The target is an AraC family ligand binding domain-containing protein from Bacteroidales, possibly a single domain of it, with the sequence: MDNTRDHKILFSEALKELVKSLKQRRLADVFRFVSFVAGESYGPHCHLRIELNYVKKGSCRILLEEGSVSFQEGDLMLLPPHVSHKFEAGEKGCTLMQLEFLPDK

The starting design is a 76-residue minibinder: MSEEEKKKKILIALLEVIAKAIEENPNAKSADVRELSEVQEKVLEALSKGEDAESEIEVEFYGKPPKVIKIRVKSQ

The site has a helical part and a strand part. The binder's first helix lies against a largely hydrophobic surface that includes target Phe11, Leu15, Leu18, Val19 and Leu22, with target Lys16 and Lys23 alongside. Its third strand pairs with the backbone of target Leu76 and Leu78. All structures and binding outcomes here come from computational prediction, and none is measured in an assay. Each step makes one or more swaps in the baseline, the best design so far, and is compared with it.

## Step 1: positions 16 and 62

The predicted effect of Glu16→Tyr/Tyr62→Phe is negative. Tyr16 rests on target Leu22 but cannot keep the glutamate's salt bridge to target Lys23, while Phe62 still touches target Val69. The binder shifts, and its Glu4 and Lys8 lose hydrogen bonds to the target backbone. The missing charge may matter, but neither swap is isolated.

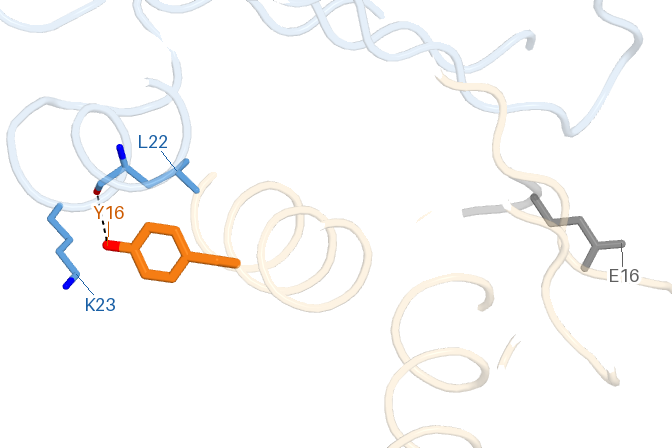
Glu16→Tyr near target Leu22 and Lys23, with the old binder laid onto the new pose, the old side chain gray, the new one orange and target residues blue. These views use one predicted model apiece and draw its polar contacts as dashes; only those that persist from model to model count as bonds in the text.

## Step 2: position 36

Leu36→Ala has an essentially neutral predicted effect. Neither side chain at this second-helix position touches the target consistently in this pose, and the baseline keeps leucine.

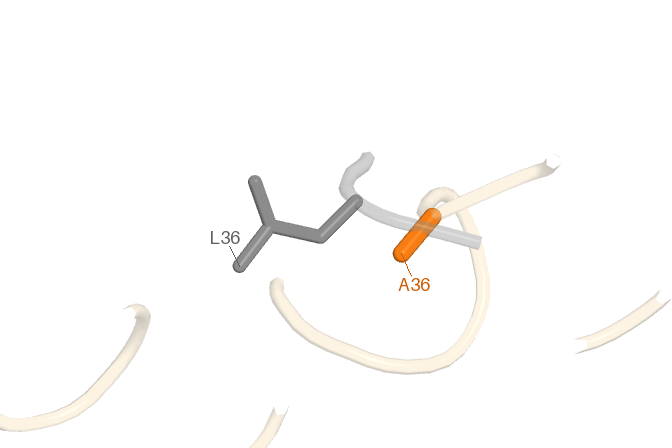
Leu36→Ala, with no target residue near enough to be drawn.

## Step 3: position 66

For Pro66→Tyr, the predicted effect is strongly negative. The loop proline only grazes target Phe11 and Pro80, and tyrosine grazes just the latter. The binder moves, and its Lys8 loses hold of target Lys23. Such light contacts explain little; proline's rigid backbone may help shape the turn into the third strand.

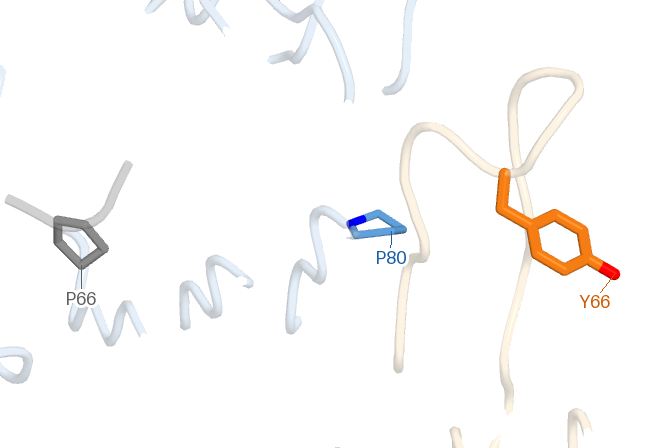
Pro66→Tyr beside target Pro80, with the old binder laid onto the new pose.

## Step 4: positions 4 and 67

Glu4→Ile/Lys67→Tyr has a negative predicted effect. Isoleucine cannot reproduce the glutamate's hydrogen bonds to the backbone of target Leu27 and Ala28. Tyr67 gives up the lysine's packing on target Leu64 and Val83 and its salt bridge to target Glu66, making only faint contacts elsewhere. Either loss could contribute.

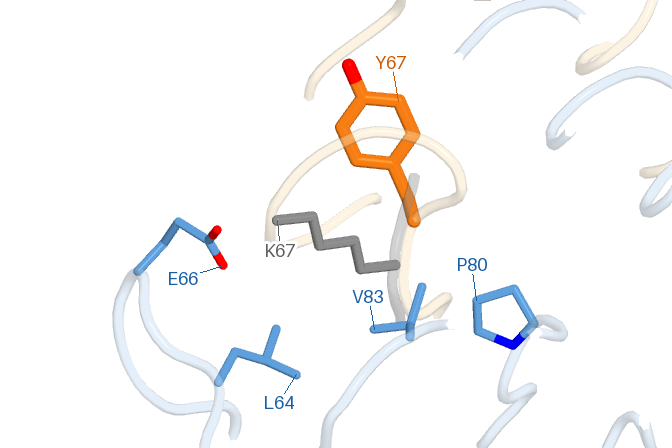
Lys67→Tyr among target Leu64, Glu66, Pro80 and Val83.

## Step 5: position 62

With Tyr62→Ile, the predicted effect is strongly negative. Both residues touch target Val69, yet the binder shifts and its Glu4 and Lys8 lose hydrogen bonds. The local contact does not explain this, though a branched side chain may support the loop less well than tyrosine's ring.

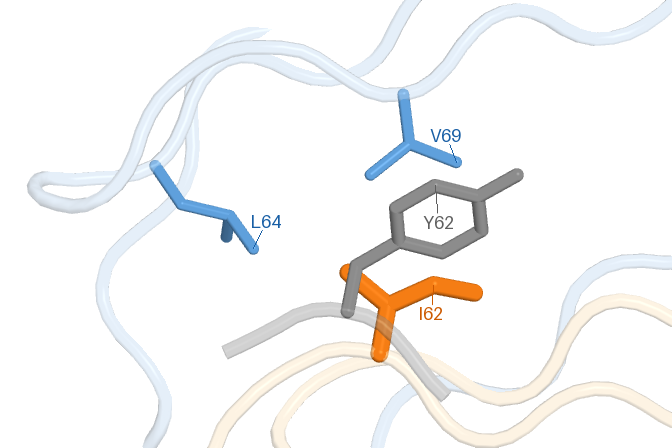
Tyr62→Ile near target Leu64 and Val69.

## Step 6: position 8

Lys8→Ser gives a large negative predicted effect. Lysine lies along target Lys23 and Leu27 and donates hydrogen bonds to the backbone of target Leu22, Lys23 and Arg25, at the end of a helix, where exposed carbonyls suit a positive charge. Serine, presumably too short, makes no lasting contact, and the pose changes.

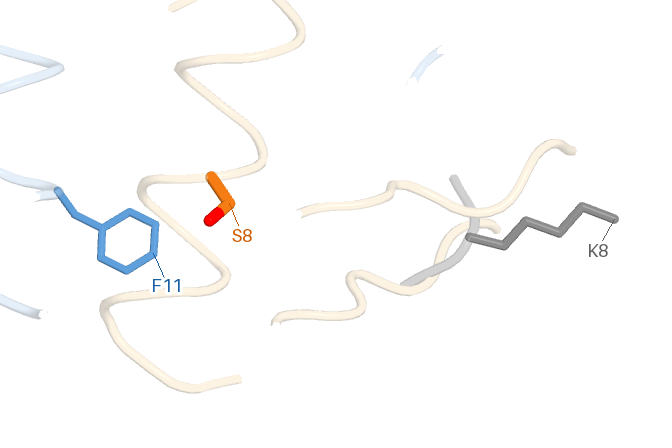
Lys8→Ser with target Phe11, the old binder laid onto the new pose.

## Step 7: positions 11 and 67

The pair Leu11→Ile/Lys67→Phe is negative in its predicted effect. Position 11 exchanges target Leu22, Phe31 and Leu52 for target Leu27. Phe67 loses the salt bridge and only brushes the target, while binder Val68 leaves target Ile62, Val69 and Phe71. This step alone cannot apportion the cost.

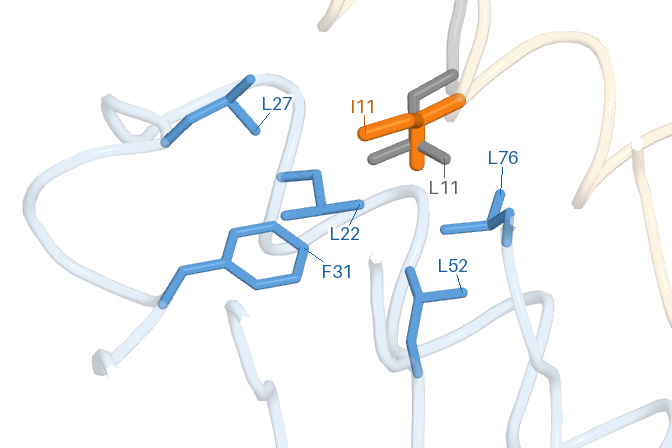
Leu11→Ile among target Leu22, Leu27, Phe31, Leu52 and Leu76.

## Step 8: positions 4 and 69

Glu4→Asp/Ile69→Lys has a strongly negative predicted effect. No reliable binding arrangement emerges, so only the old contacts can be read. Ile69 sits against target Phe11 and Leu78, a nonpolar setting likely to disfavor a charge, and the shorter Asp4 may miss the glutamate's backbone partners.

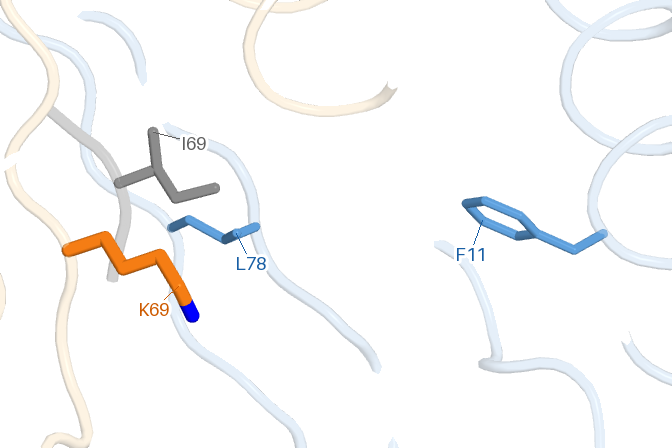
Ile69→Lys with target Phe11 and Leu78.

## Step 9: positions 19 and 62

The predicted effect of Ala19→Gly/Tyr62→Thr is strongly negative. Glycine loses alanine's contact with target Leu15 and generally destabilizes helices. Thr62 touches target Leu64 as well as Val69, but the binder shifts and its Glu4 and Lys8 again lose hydrogen bonds. The resemblance to step 5 casts suspicion on position 62 without clearing the glycine.

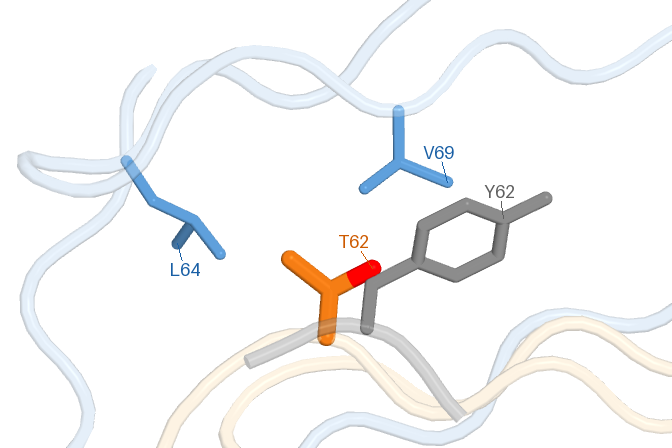
Tyr62→Thr near target Leu64 and Val69.

## Step 10: position 67

On its own, Lys67→Leu produces a negative predicted effect. Like tyrosine and phenylalanine before it, leucine merely skims target Phe11, Leu78 and Pro80, and binder Val68 loses packing. Binder Lys64 takes up a salt bridge to target Glu66, apparently without compensating. In this pose, position 67 seems to need a long, positive side chain to stay in place.

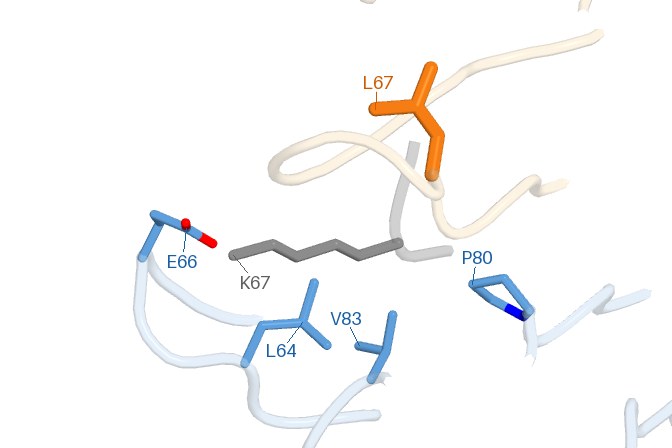
Lys67→Leu among target Leu64, Glu66, Pro80 and Val83.

## Step 11: position 11

Leu11→Ile alone leaves the prediction about unchanged. Isoleucine keeps target Phe31 and trades target Leu22 and Leu52 for Leu27, so either hydrophobic shape appears acceptable. This points to Lys67→Phe as the likelier cause of the decline in step 7. The baseline retains leucine.

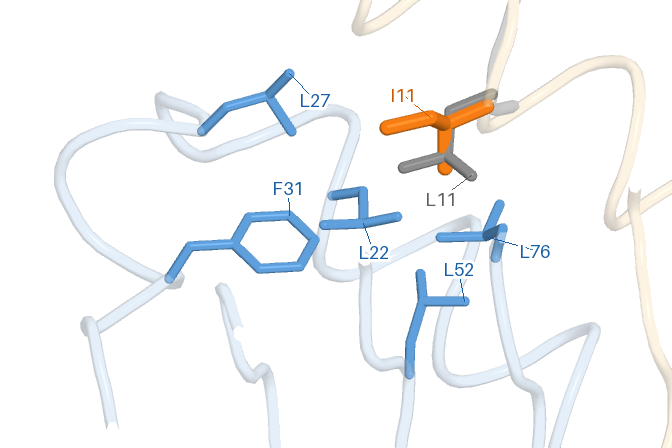
Leu11→Ile with target Leu22, Leu27, Phe31, Leu52 and Leu76.

## Step 12: position 35

For Glu35→Asn, the predicted effect is strongly positive, and the variant becomes the baseline. The loop glutamate has no stable partner, whereas asparagine makes a backbone hydrogen bond to target Asp75. Removing a negative charge may ease the approach to that aspartate.

The binder also repositions, bringing the region around its first strand against the target. Binder Lys29 reaches target Val83, which binder Lys67 occupied, and binder Leu15 gains target Leu52, although the salt bridge from binder Glu16 to target Lys23 is lost. The benefit probably reflects this wider rearrangement more than one bond.

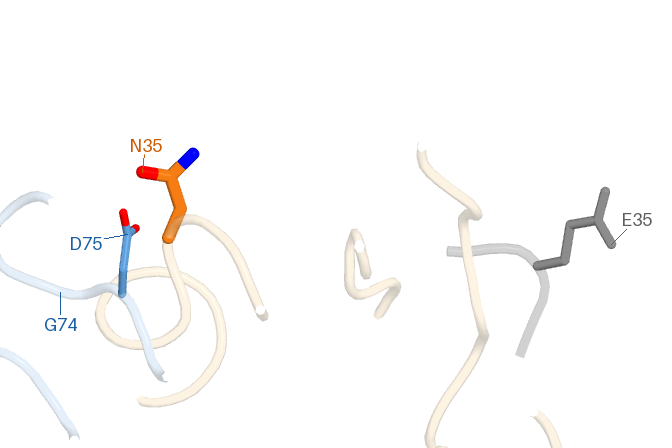
Glu35→Asn beside target Gly74 and Asp75, with the old binder laid onto the new pose.

## Step 13: position 18

The predicted effect of Ile18→Thr is negligible. Threonine, also branched but smaller and more polar, preserves the contact with target Leu78, which binder Ala31 now touches too. Isoleucine stays in the baseline.

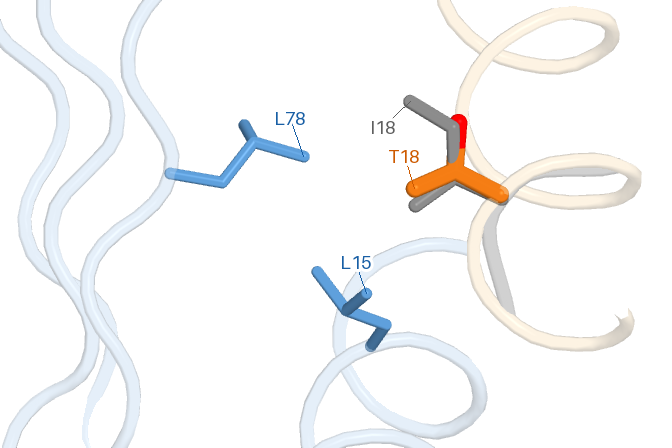
Ile18→Thr near target Leu15 and Leu78.

## Step 14: positions 8 and 15

Lys8→Arg/Leu15→Gln has a large negative predicted effect. The binder finds no dependable placement. Its Leu15 normally nestles against target Leu18, Val19 and Leu52, where a polar amide would likely lack hydrogen-bond partners. Arginine keeps the charge at position 8 but changes its geometry, and its share is unknown.

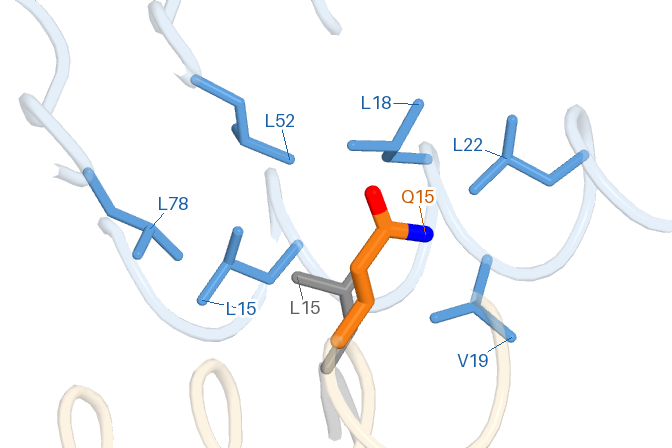
Leu15→Gln among target Leu15, Leu18, Val19, Leu22, Leu52 and Leu78, with the variant laid onto the earlier design's pose.

## Step 15: position 15

With Leu15→Lys, the predicted effect is again strongly negative. This single swap is enough to leave the complex without a trustworthy pose. Burying a charge among the leucine's nonpolar partners would be costly, and together with step 14 this suggests that the position must stay hydrophobic.

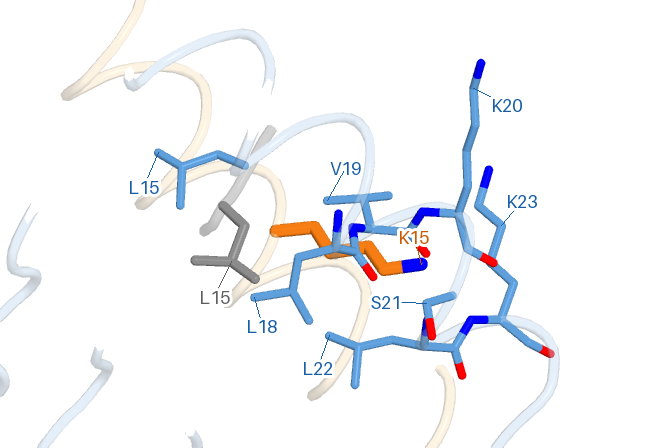
Leu15→Lys near target Leu15, Leu18, Val19, Leu22 and Lys23, with the variant laid onto the earlier design's pose.

## Step 16: positions 19 and 32

Ala19→Glu/Asp32→Lys has a positive predicted effect, and both swaps enter the baseline. Glu19 keeps alanine's contacts with target Leu15 and Lys16, adds target Ser12, and takes over the salt bridge to target Lys16 from binder Glu23. Lys32 still lies on target Phe71 and adds a hydrogen bond to the backbone of target Ser70. Binder Arg34 loses its bonds to target Ser70 and Asp75, while binder Glu16 regains target Lys23. Both new side chains plausibly suit their surroundings, but neither can be credited alone.

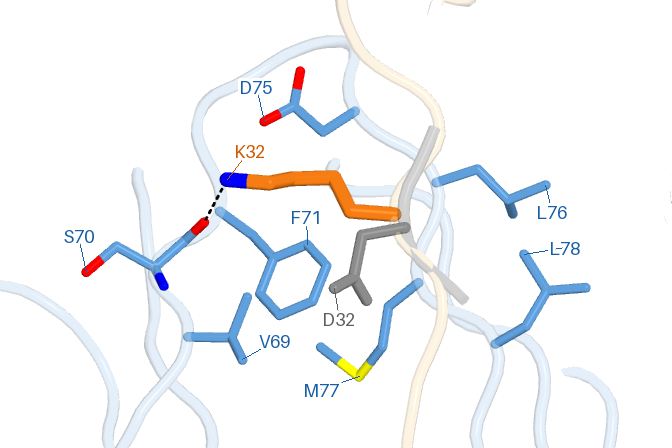
Asp32→Lys beside target Val69, Ser70, Phe71, Asp75, Leu76 and Leu78.

## Step 17: position 29

The predicted effect of Lys29→Tyr is negative, so the baseline is kept. Lysine rests on target Val83, whereas the ring makes only glancing contact with target Phe11, Pro80 and Val83. The salt bridge from binder Glu16 disappears again. As at position 67 in the earlier pose, a flexible lysine seems to fit this corner better than an aromatic residue.

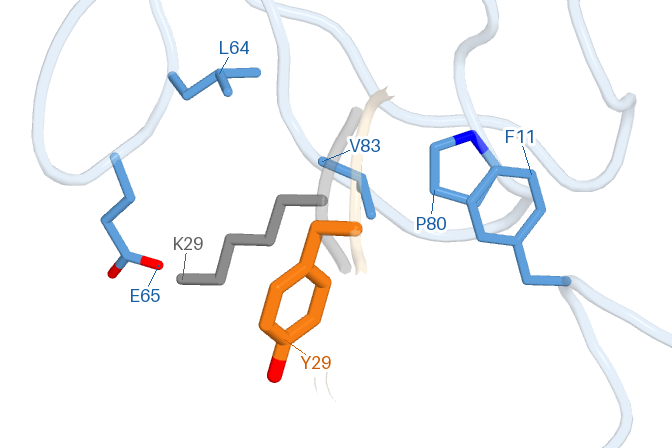
Lys29→Tyr near target Phe11, Leu64, Glu65, Pro80 and Val83.

## The final design and the target's preferences

The best design carries Ala19→Glu/Asp32→Lys/Glu35→Asn. Its predicted effect relative to the start is strongly positive, and its interface is modelled with confidence. Its sequence is: MSEEEKKKKILIALLEVIEKAIEENPNAKSAKVRNLSEVQEKVLEALSKGEDAESEIEVEFYGKPPKVIKIRVKSQ

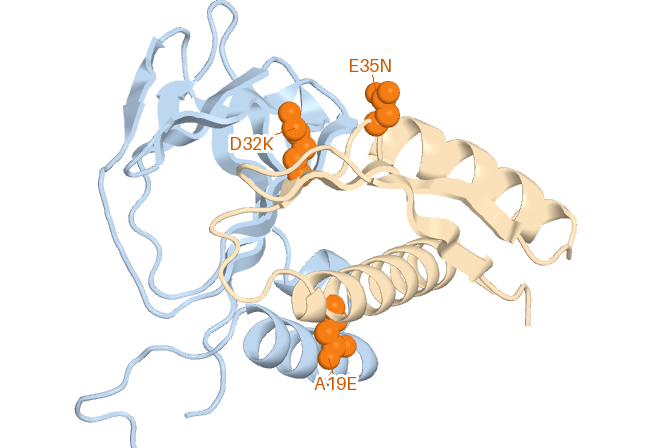
The whole final complex, with the target pale blue, the binder pale orange and the side chains that differ from the start as orange spheres.

On the helical part of the site, the predictions favor a hydrophobic stripe formed by binder positions 11, 12, 15, 18 and 22. Leu15 is the most sensitive of those tested, while position 11 accepts isoleucine and position 18 threonine. Around this stripe, they favor a long, positive Lys8 reaching the backbone of target Leu22, Lys23 and Arg25. Binder Glu16 and Glu19, opposite target Lys23 and Lys16, also appear useful, though neither is tested alone.

On the strand part, the predictions favor backbone pairing, finally supplied by binder Ala31 and Val33 with target Leu78 and Leu76, and by binder Leu36 and Ser37 with target Gly74. The preferred design has a neutral Asn35 beside target Asp75, Lys32 over target Phe71, Lys29 on target Val83, and Tyr62 against target Leu64 and Val69.

The predictions disfavor polar or charged residues at binder position 15, a short side chain at 8, an acid at 35, and tyrosine in place of Lys29. In the starting pose they also disfavor the tested replacements of binder Tyr62, Pro66 and Lys67, so even loop residues with few contacts deserve caution.